# Shaping a minibinder for a Clostridium NUDIX protein

The target, a NUDIX domain-containing protein from Clostridium: MAKRRSKEVRVLSKLRARAIIPYEECILLIHRIREEQGAKLDYYVFPGGGVEDGENEEQCVIREVYEELGIDIKVCREIYRLRNNGEVEIFFLAEYIGGEIGTGNGAEFLCKDNGVYIPTIVPINKLKDIPLIDVVRDTLVSDLYRYKRFDCIKKREL

The starting binder, 68 residues long: MTLVERLAEAFRQFFNRNITPAARGTQLDFAERYLRRLERAANSDDPRLRAQAERAIEKMIEEFERRQ

In silico complex, binder last:
């Protein structure tokens, strides 16, 4: 089991890392509004992106959050791992520790895919009302109901 | 009215309509900071970034104005 994780995970195509960042009674998200082949897409994502050569998953999510939101985070631990269509997404619980939210400077993220990345907070009790990756959203809401606190959520594979 | 001014108006109308009470002040602050980033990109020395920013601003204005 441990011997397969290194090379075969990388061959499974893309590895992505995302941050779940509590902010008061809310979660920090990115609101995406863009067009793809004439269709309007309006949805939310957890901050993050694809792991690049020369970095690990924690370094990736720290870099992506800084680029997208302009903030520093402390990565606490992985709480979810999603496998879908040959891609692996890792969701880290993370703590906002510095910077001003909304001051990201990643120029390549501006106007990417003919769209925008709007920094947004969403109250935890309103997460089910937004288009956010439903398996992770619903698991998080259920886990917060069950365990009451982010730091008590048990790691899950989705 | 400039493209940036139109987008700022569209953002204000969208967030006033869609922002929850718990998040209202904070969300407006984040949106203003994000708008300043778009404005800087639209005024960049890089013509490719300028064109990308202008196209994104125009599409967002169309979308938000359509929703009114």
């Amino acid at each position: 089991m441990a011997k397969r994780r290194s090379k075969e995970v990388r061959v499974l195509s893309k590895l992505r890392a995302r941050a779940i960042i509590p902010y008061e009674e809310c979660i920090l998200l990115i609101h995406r509004i863009r067009e793809e082949q004439g269709a309007k897409l309006d949805y939310y994502v957890f901050p993050g992106g694809g792991v690049e050569d020369g970095e690990n998953e924690e370094q990736c999510v720290i870099r992506e959050v800084y680029e997208e939101l302009g903030i520093d985070i402390k990565v606490c631990r992985e709480i979810y791992r999603l496998r879908n269509n040959g891609e692996v997404e890792i969701f880290f619980l993370a703590e906002y520790i510095g910077g001003e939210i909304g001051t990201g400077n990643g120029a390549e993220f501006l106007c990417k895919d003919n769209g925008v990345y709007i920094p947004t907070i969403v109250p935890i009790n309103k997460l089910k009302d937004i288009p956010l990756i439903d398996v992770v959203r619903d698991t998080l809401v259920s886990d917060l109901y069950r365990y009451k606190r982010f730091d008590c959520i048990k790691k899950r594979e989705l | 009215m400039t493209l940036v001014e139109r987008l700022a108006e569209a953002f204000r109308q969208f967030f006033n309509r869609n922002i929850t009470p718990a998040a209202r002040g904070t969300q407006l602050d984040f949106a203003e900071r994000y708008l300043r980033r778009l404005e800087r990109a639209a005024n960049s020395d890089d013509p490719r970034l300028r064109a990308q920013a202008e196209r994104a601003i125009e599409k967002m204005i169309e979308e938000f104005e359509r929703r009114q």

The site spans target strands carrying V116 to P123 and H31 to D42, the E100 to G104 loop, and a helix bearing A107 and L110. The binder meets it mainly through helices 2 and 3. All structures and binding outcomes here are computational predictions, and none has been measured.

Each step mutates the template, meaning the best design so far.

## Helix 2 and its surroundings

What happens with T to S at position 26 and L to S at position 49?

Prediction: Binding is reduced. In the template, binder T26 rests against target Y23 and I121, and binder L49 against target A107. Serine offers less nonpolar surface at both spots, which may matter, but the variant cannot be placed reliably.

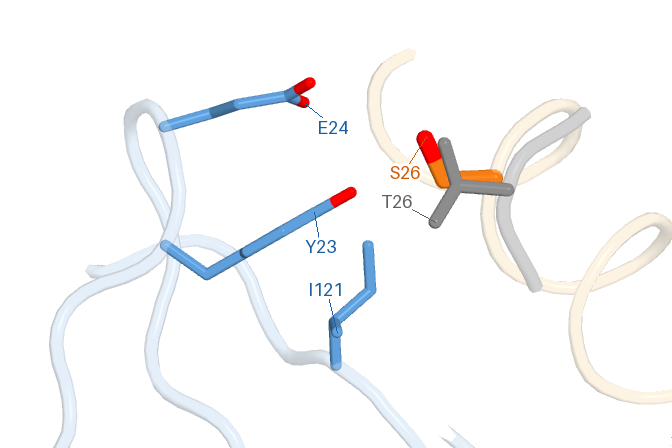
T to S at position 26, with the old side chain gray, the new one orange, and target Y23, E24 and I121 blue. Each close-up shows one of several predicted models, with close polar atoms joined by dashes; the text follows the consensus of the predictions, so the two can differ.

How does A to H at position 23 fare?

Prediction: Binding improves greatly, giving a new template. This loop alanine only grazes target I121, whereas histidine lies against C26 and I121 and hydrogen-bonds to E25. Its polar ring probably suits this partly greasy, partly acidic edge. Binder Y34 also gains a backbone hydrogen bond with target G102.

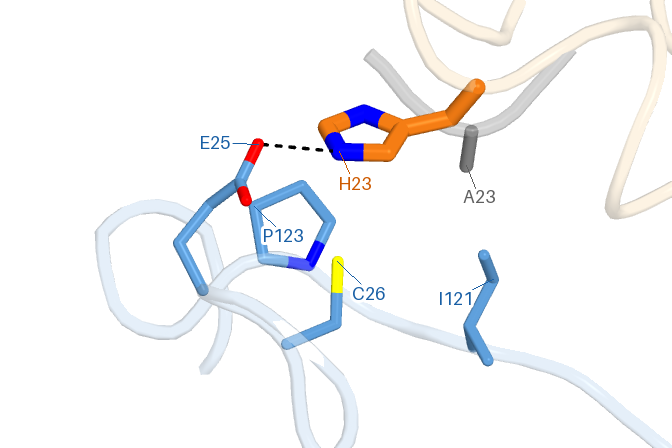
A to H at position 23, beside target E25, C26, I121 and P123.

What about F to Y at position 30 with R to N at position 33?

Prediction: The pair reduces binding. Tyrosine keeps phenylalanine's contacts with target I101 and I121 but loses Y23, while asparagine preserves arginine's hydrogen bond to the I101 backbone. A hydroxyl in nonpolar surroundings or the lost charge could be responsible.

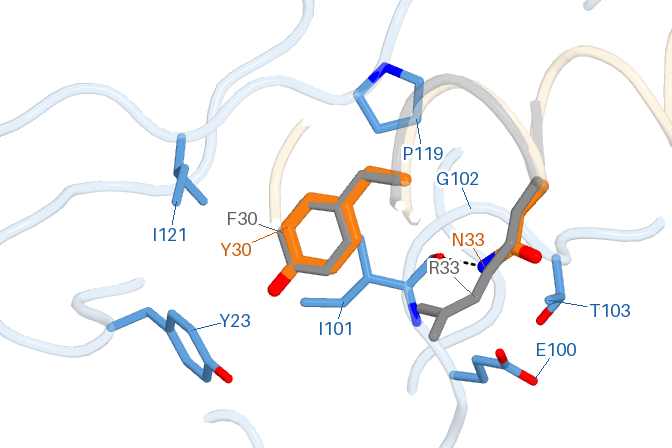
F to Y at position 30 and R to N at position 33, near target Y23, I101 and I121.

And F to M at position 30 with L to V at position 49?

Prediction: Binding is essentially unchanged, so the template stays. Flexible methionine retains the ring's partners and adds target L28 and P119, while valine just brushes target A107. Extra contacts do not guarantee a gain.

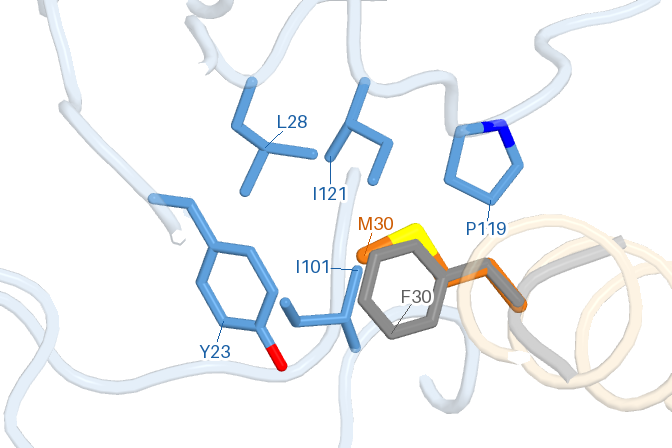
F to M at position 30, among target Y23, L28, I101, P119 and I121.

What does L to I at position 49 do alone?

Prediction: Binding stays about level, and the mutation is dropped. Isoleucine reaches target E108 from helix 3, where leucine has no stable partner in this template. Nonpolar contact with an acidic residue may offer little.

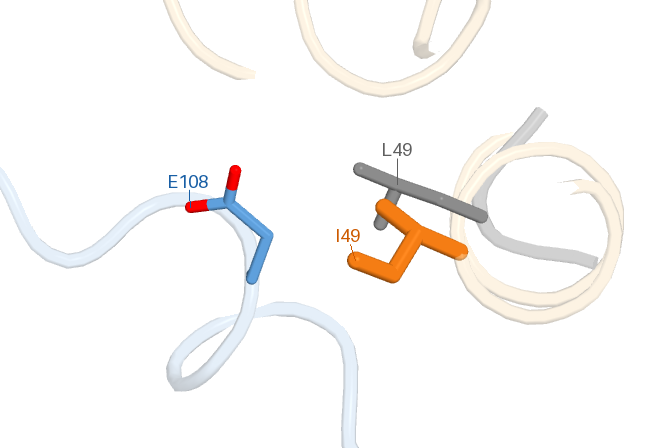
L to I at position 49, beside target E108.

What follows from H to A at position 23 and A to R at position 51?

Prediction: Binding is sharply reduced. Alanine gives up the hydrogen bond to target E25 and the contact with C26. Neither residue at binder position 51 engages the target steadily, so undoing the earlier histidine gain is the likely cause.

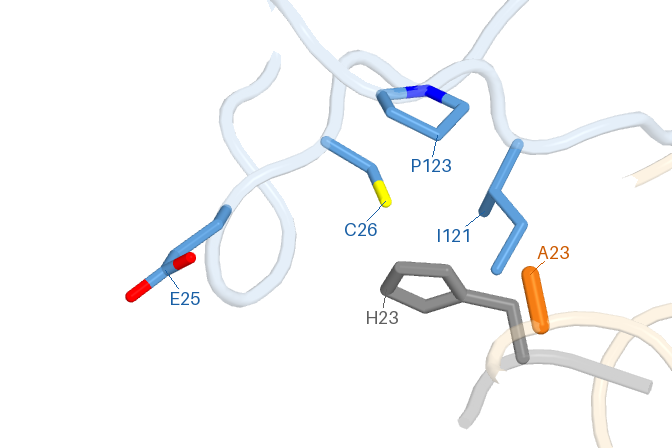
H to A at position 23, facing target E25, C26, I121 and P123.

## Along the target's G102 loop and I121 strand

How about R to F at position 33 with A to L at position 53?

Prediction: A large reduction in binding follows, with no dependable model of the complex. Phenylalanine's side chain cannot replace arginine's hydrogen bond to the target I101 backbone. Binder A53 has no stable target contact, though added bulk there could also contribute.

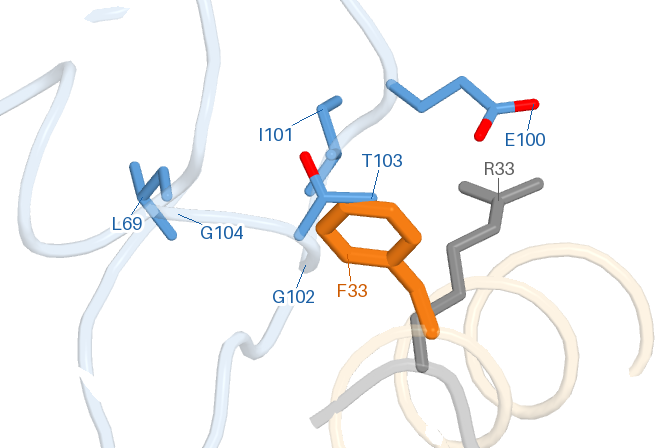
R to F at position 33, overlaid on the earlier design's pose near target E100 to G104.

What comes of F to I at position 30 and R to Q at position 37?

Prediction: Binding is greatly improved, and both mutations enter the template. Isoleucine keeps target I101 and trades Y23 and I121 for P119. Glutamine sits against target T103 and L110, giving up arginine's hydrogen bonds to the E67, E68 and G104 backbones. Smaller side chains may seat helix 2 better, but neither is tested alone.

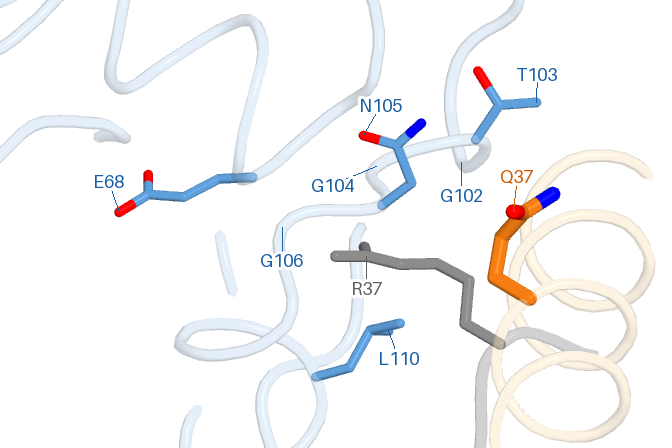
R to Q at position 37, near target E68, T103, G104 and L110.

Where do T to W at position 20 and R to Y at position 33 lead?

Prediction: Binding falls steeply. Tryptophan spreads over target V122, P123, K126 and I130, a patch threonine only skims. Tyrosine, however, loses the hydrogen bond to target I101, and binder Y34 loses its bond to target G102. Those losses may outweigh the added packing.

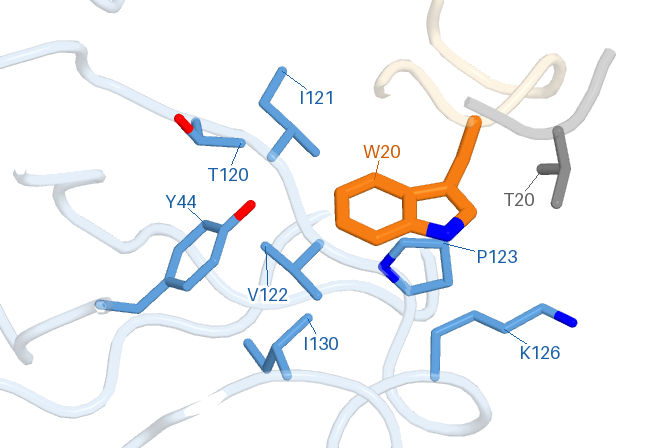
T to W at position 20, beside target V122, P123, K126 and I130.

What about Q to M at position 37 with L to D at position 49?

Prediction: Binding is about the same, and the template stands. Methionine keeps target T103 but loses L110, and aspartate drops leucine's contact with target A107. These contacts with the target helix seem dispensable.

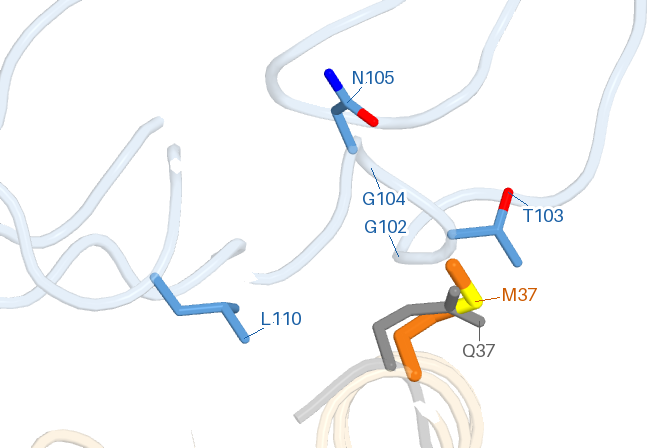
Q to M at position 37, near target T103 and L110.

How do T to I at position 26 and A to T at position 53 fare?

Prediction: Binding improves, and both are carried forward. Isoleucine extends threonine's contact with target I121 to Y23 and E24, plausibly covering more nonpolar surface. Binder position 53 goes from grazing target C111 to resting on L110. Either mutation could help.

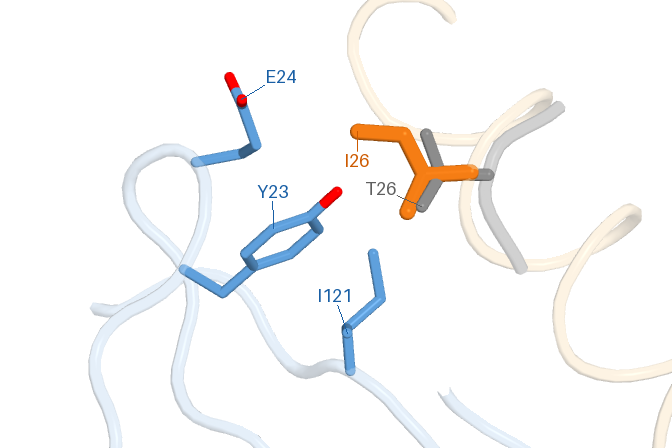
T to I at position 26, against target Y23, E24 and I121.

What happens with I to W at position 26 and R to L at position 67?

Prediction: Binding is reduced. Tryptophan finds no partners beyond isoleucine's, while leucine forfeits arginine's salt bridge to target D42. The missing charge pair is a plausible cause, although tryptophan's bulk could matter too.

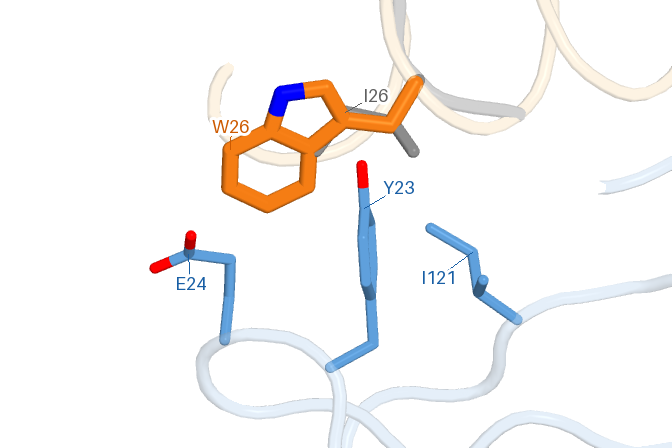
I to W at position 26, against target Y23, E24 and I121.

And R to P at position 33 with E to Q at position 63?

Prediction: This pair greatly reduces binding. Proline still touches the target loop but loses the I101 hydrogen bond, and it may distort helix 2. Glutamine exchanges a salt bridge with target K40 for a hydrogen bond to D42.

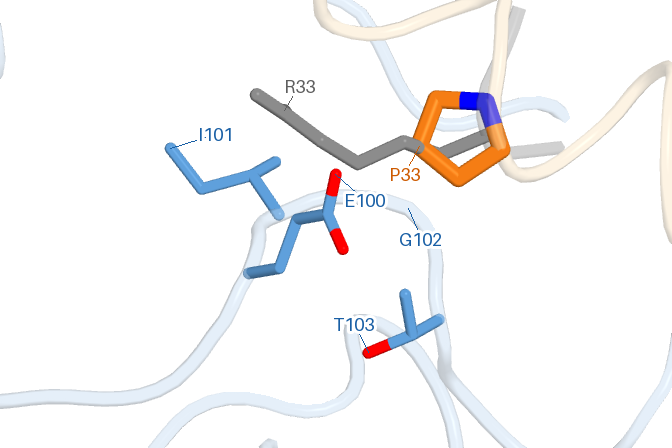
R to P at position 33, beside target E100 to T103.

## Around target I118 and I33

What results from Y to K at position 34 and A to T at position 41?

Prediction: Binding is much reduced, and the variant's placement is uncertain. Binder Y34 lies across target Y117, I118 and P119 and hydrogen-bonds to the Y117 backbone, a role charged lysine probably fills poorly. Threonine might also crowd target A107, which binder A41 touches.

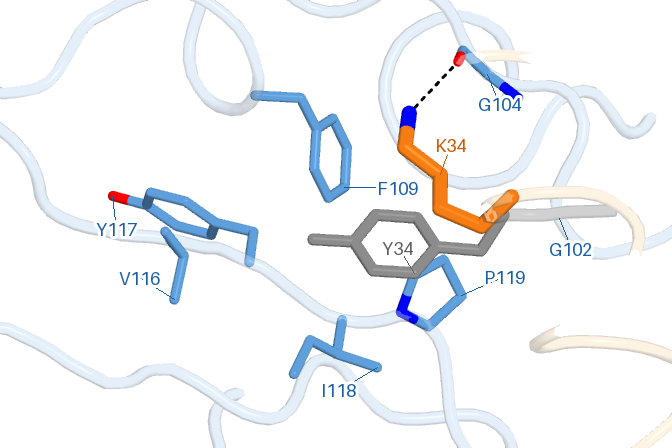
Y to K at position 34, near target G102, Y117, I118 and P119.

What does K to L at position 59 do alongside E to Q at position 63?

Prediction: Binding is improved, and this becomes the template. Leucine loses lysine's hydrogen bond to the target N114 backbone but extends its packing from target I33 to R34, E35 and K40. Glutamine again trades the K40 salt bridge for a bond to D42, perhaps relieving repulsion between acids. Its presence here suggests that proline drives the earlier loss.

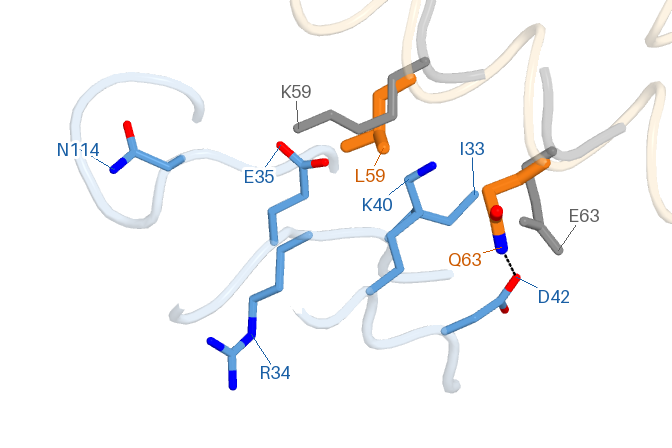
K to L at position 59 and E to Q at position 63, near target I33, E35, K40 and D42.

How about A to R at position 22 with M to I at position 60?

Prediction: Binding is effectively unchanged, so neither is kept. Arginine only skims target E24 and E25, where alanine makes no lasting contact. Isoleucine covers target V116 and I118 as methionine does, apparently an even nonpolar swap.

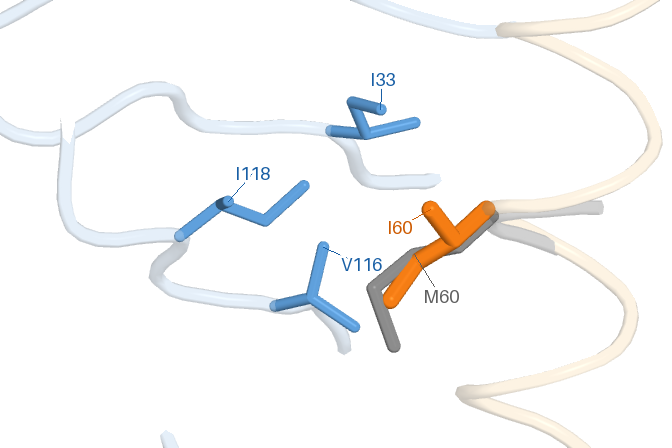
M to I at position 60, beside target I33, V116 and I118.

## The whole interface

The best design carries binder H23, I26, I30, Q37, T53, L59 and Q63, and its predicted binding is greatly improved over the start, with a confidently modelled interface.

Its sequence: MTLVERLAEAFRQFFNRNITPAHRGIQLDIAERYLRQLERAANSDDPRLRAQTERAIELMIEQFERRQ

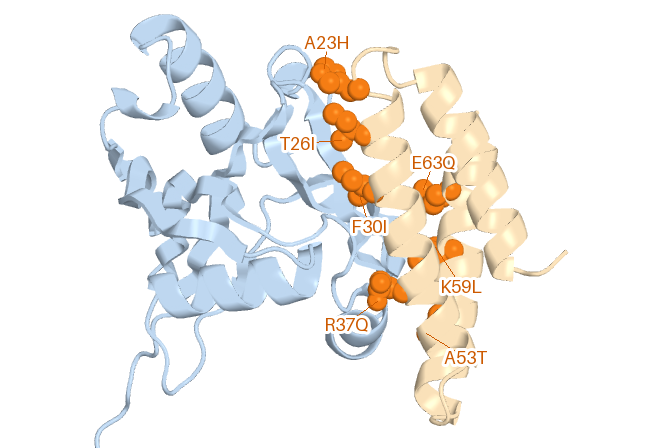
The final complex, with the target pale blue, the binder pale orange, and side chains that differ from the start as orange spheres.

The predictions favor histidine at binder position 23, against the target's E24 to C26 edge, the only gain traced to a single mutation. Along helix 2, they favor medium-sized nonpolar side chains at 26 and 30, facing target I121, I101 and P119, and an uncharged glutamine or methionine at 37. Binder Q27, never varied, joins R33 and Y34 in hydrogen-bonding to the target backbone.

On helix 3, the favored pattern is nonpolar packing from positions 59, 60 and 64 around target I33 and I118, with binder Q63 and R67 meeting target D42. Binder position 49 tolerates several side chains.

The changes to avoid, all judged from paired mutations, are replacing binder H23, R33, Y34 or R67, putting serine or tryptophan at 26, and putting tyrosine at 30.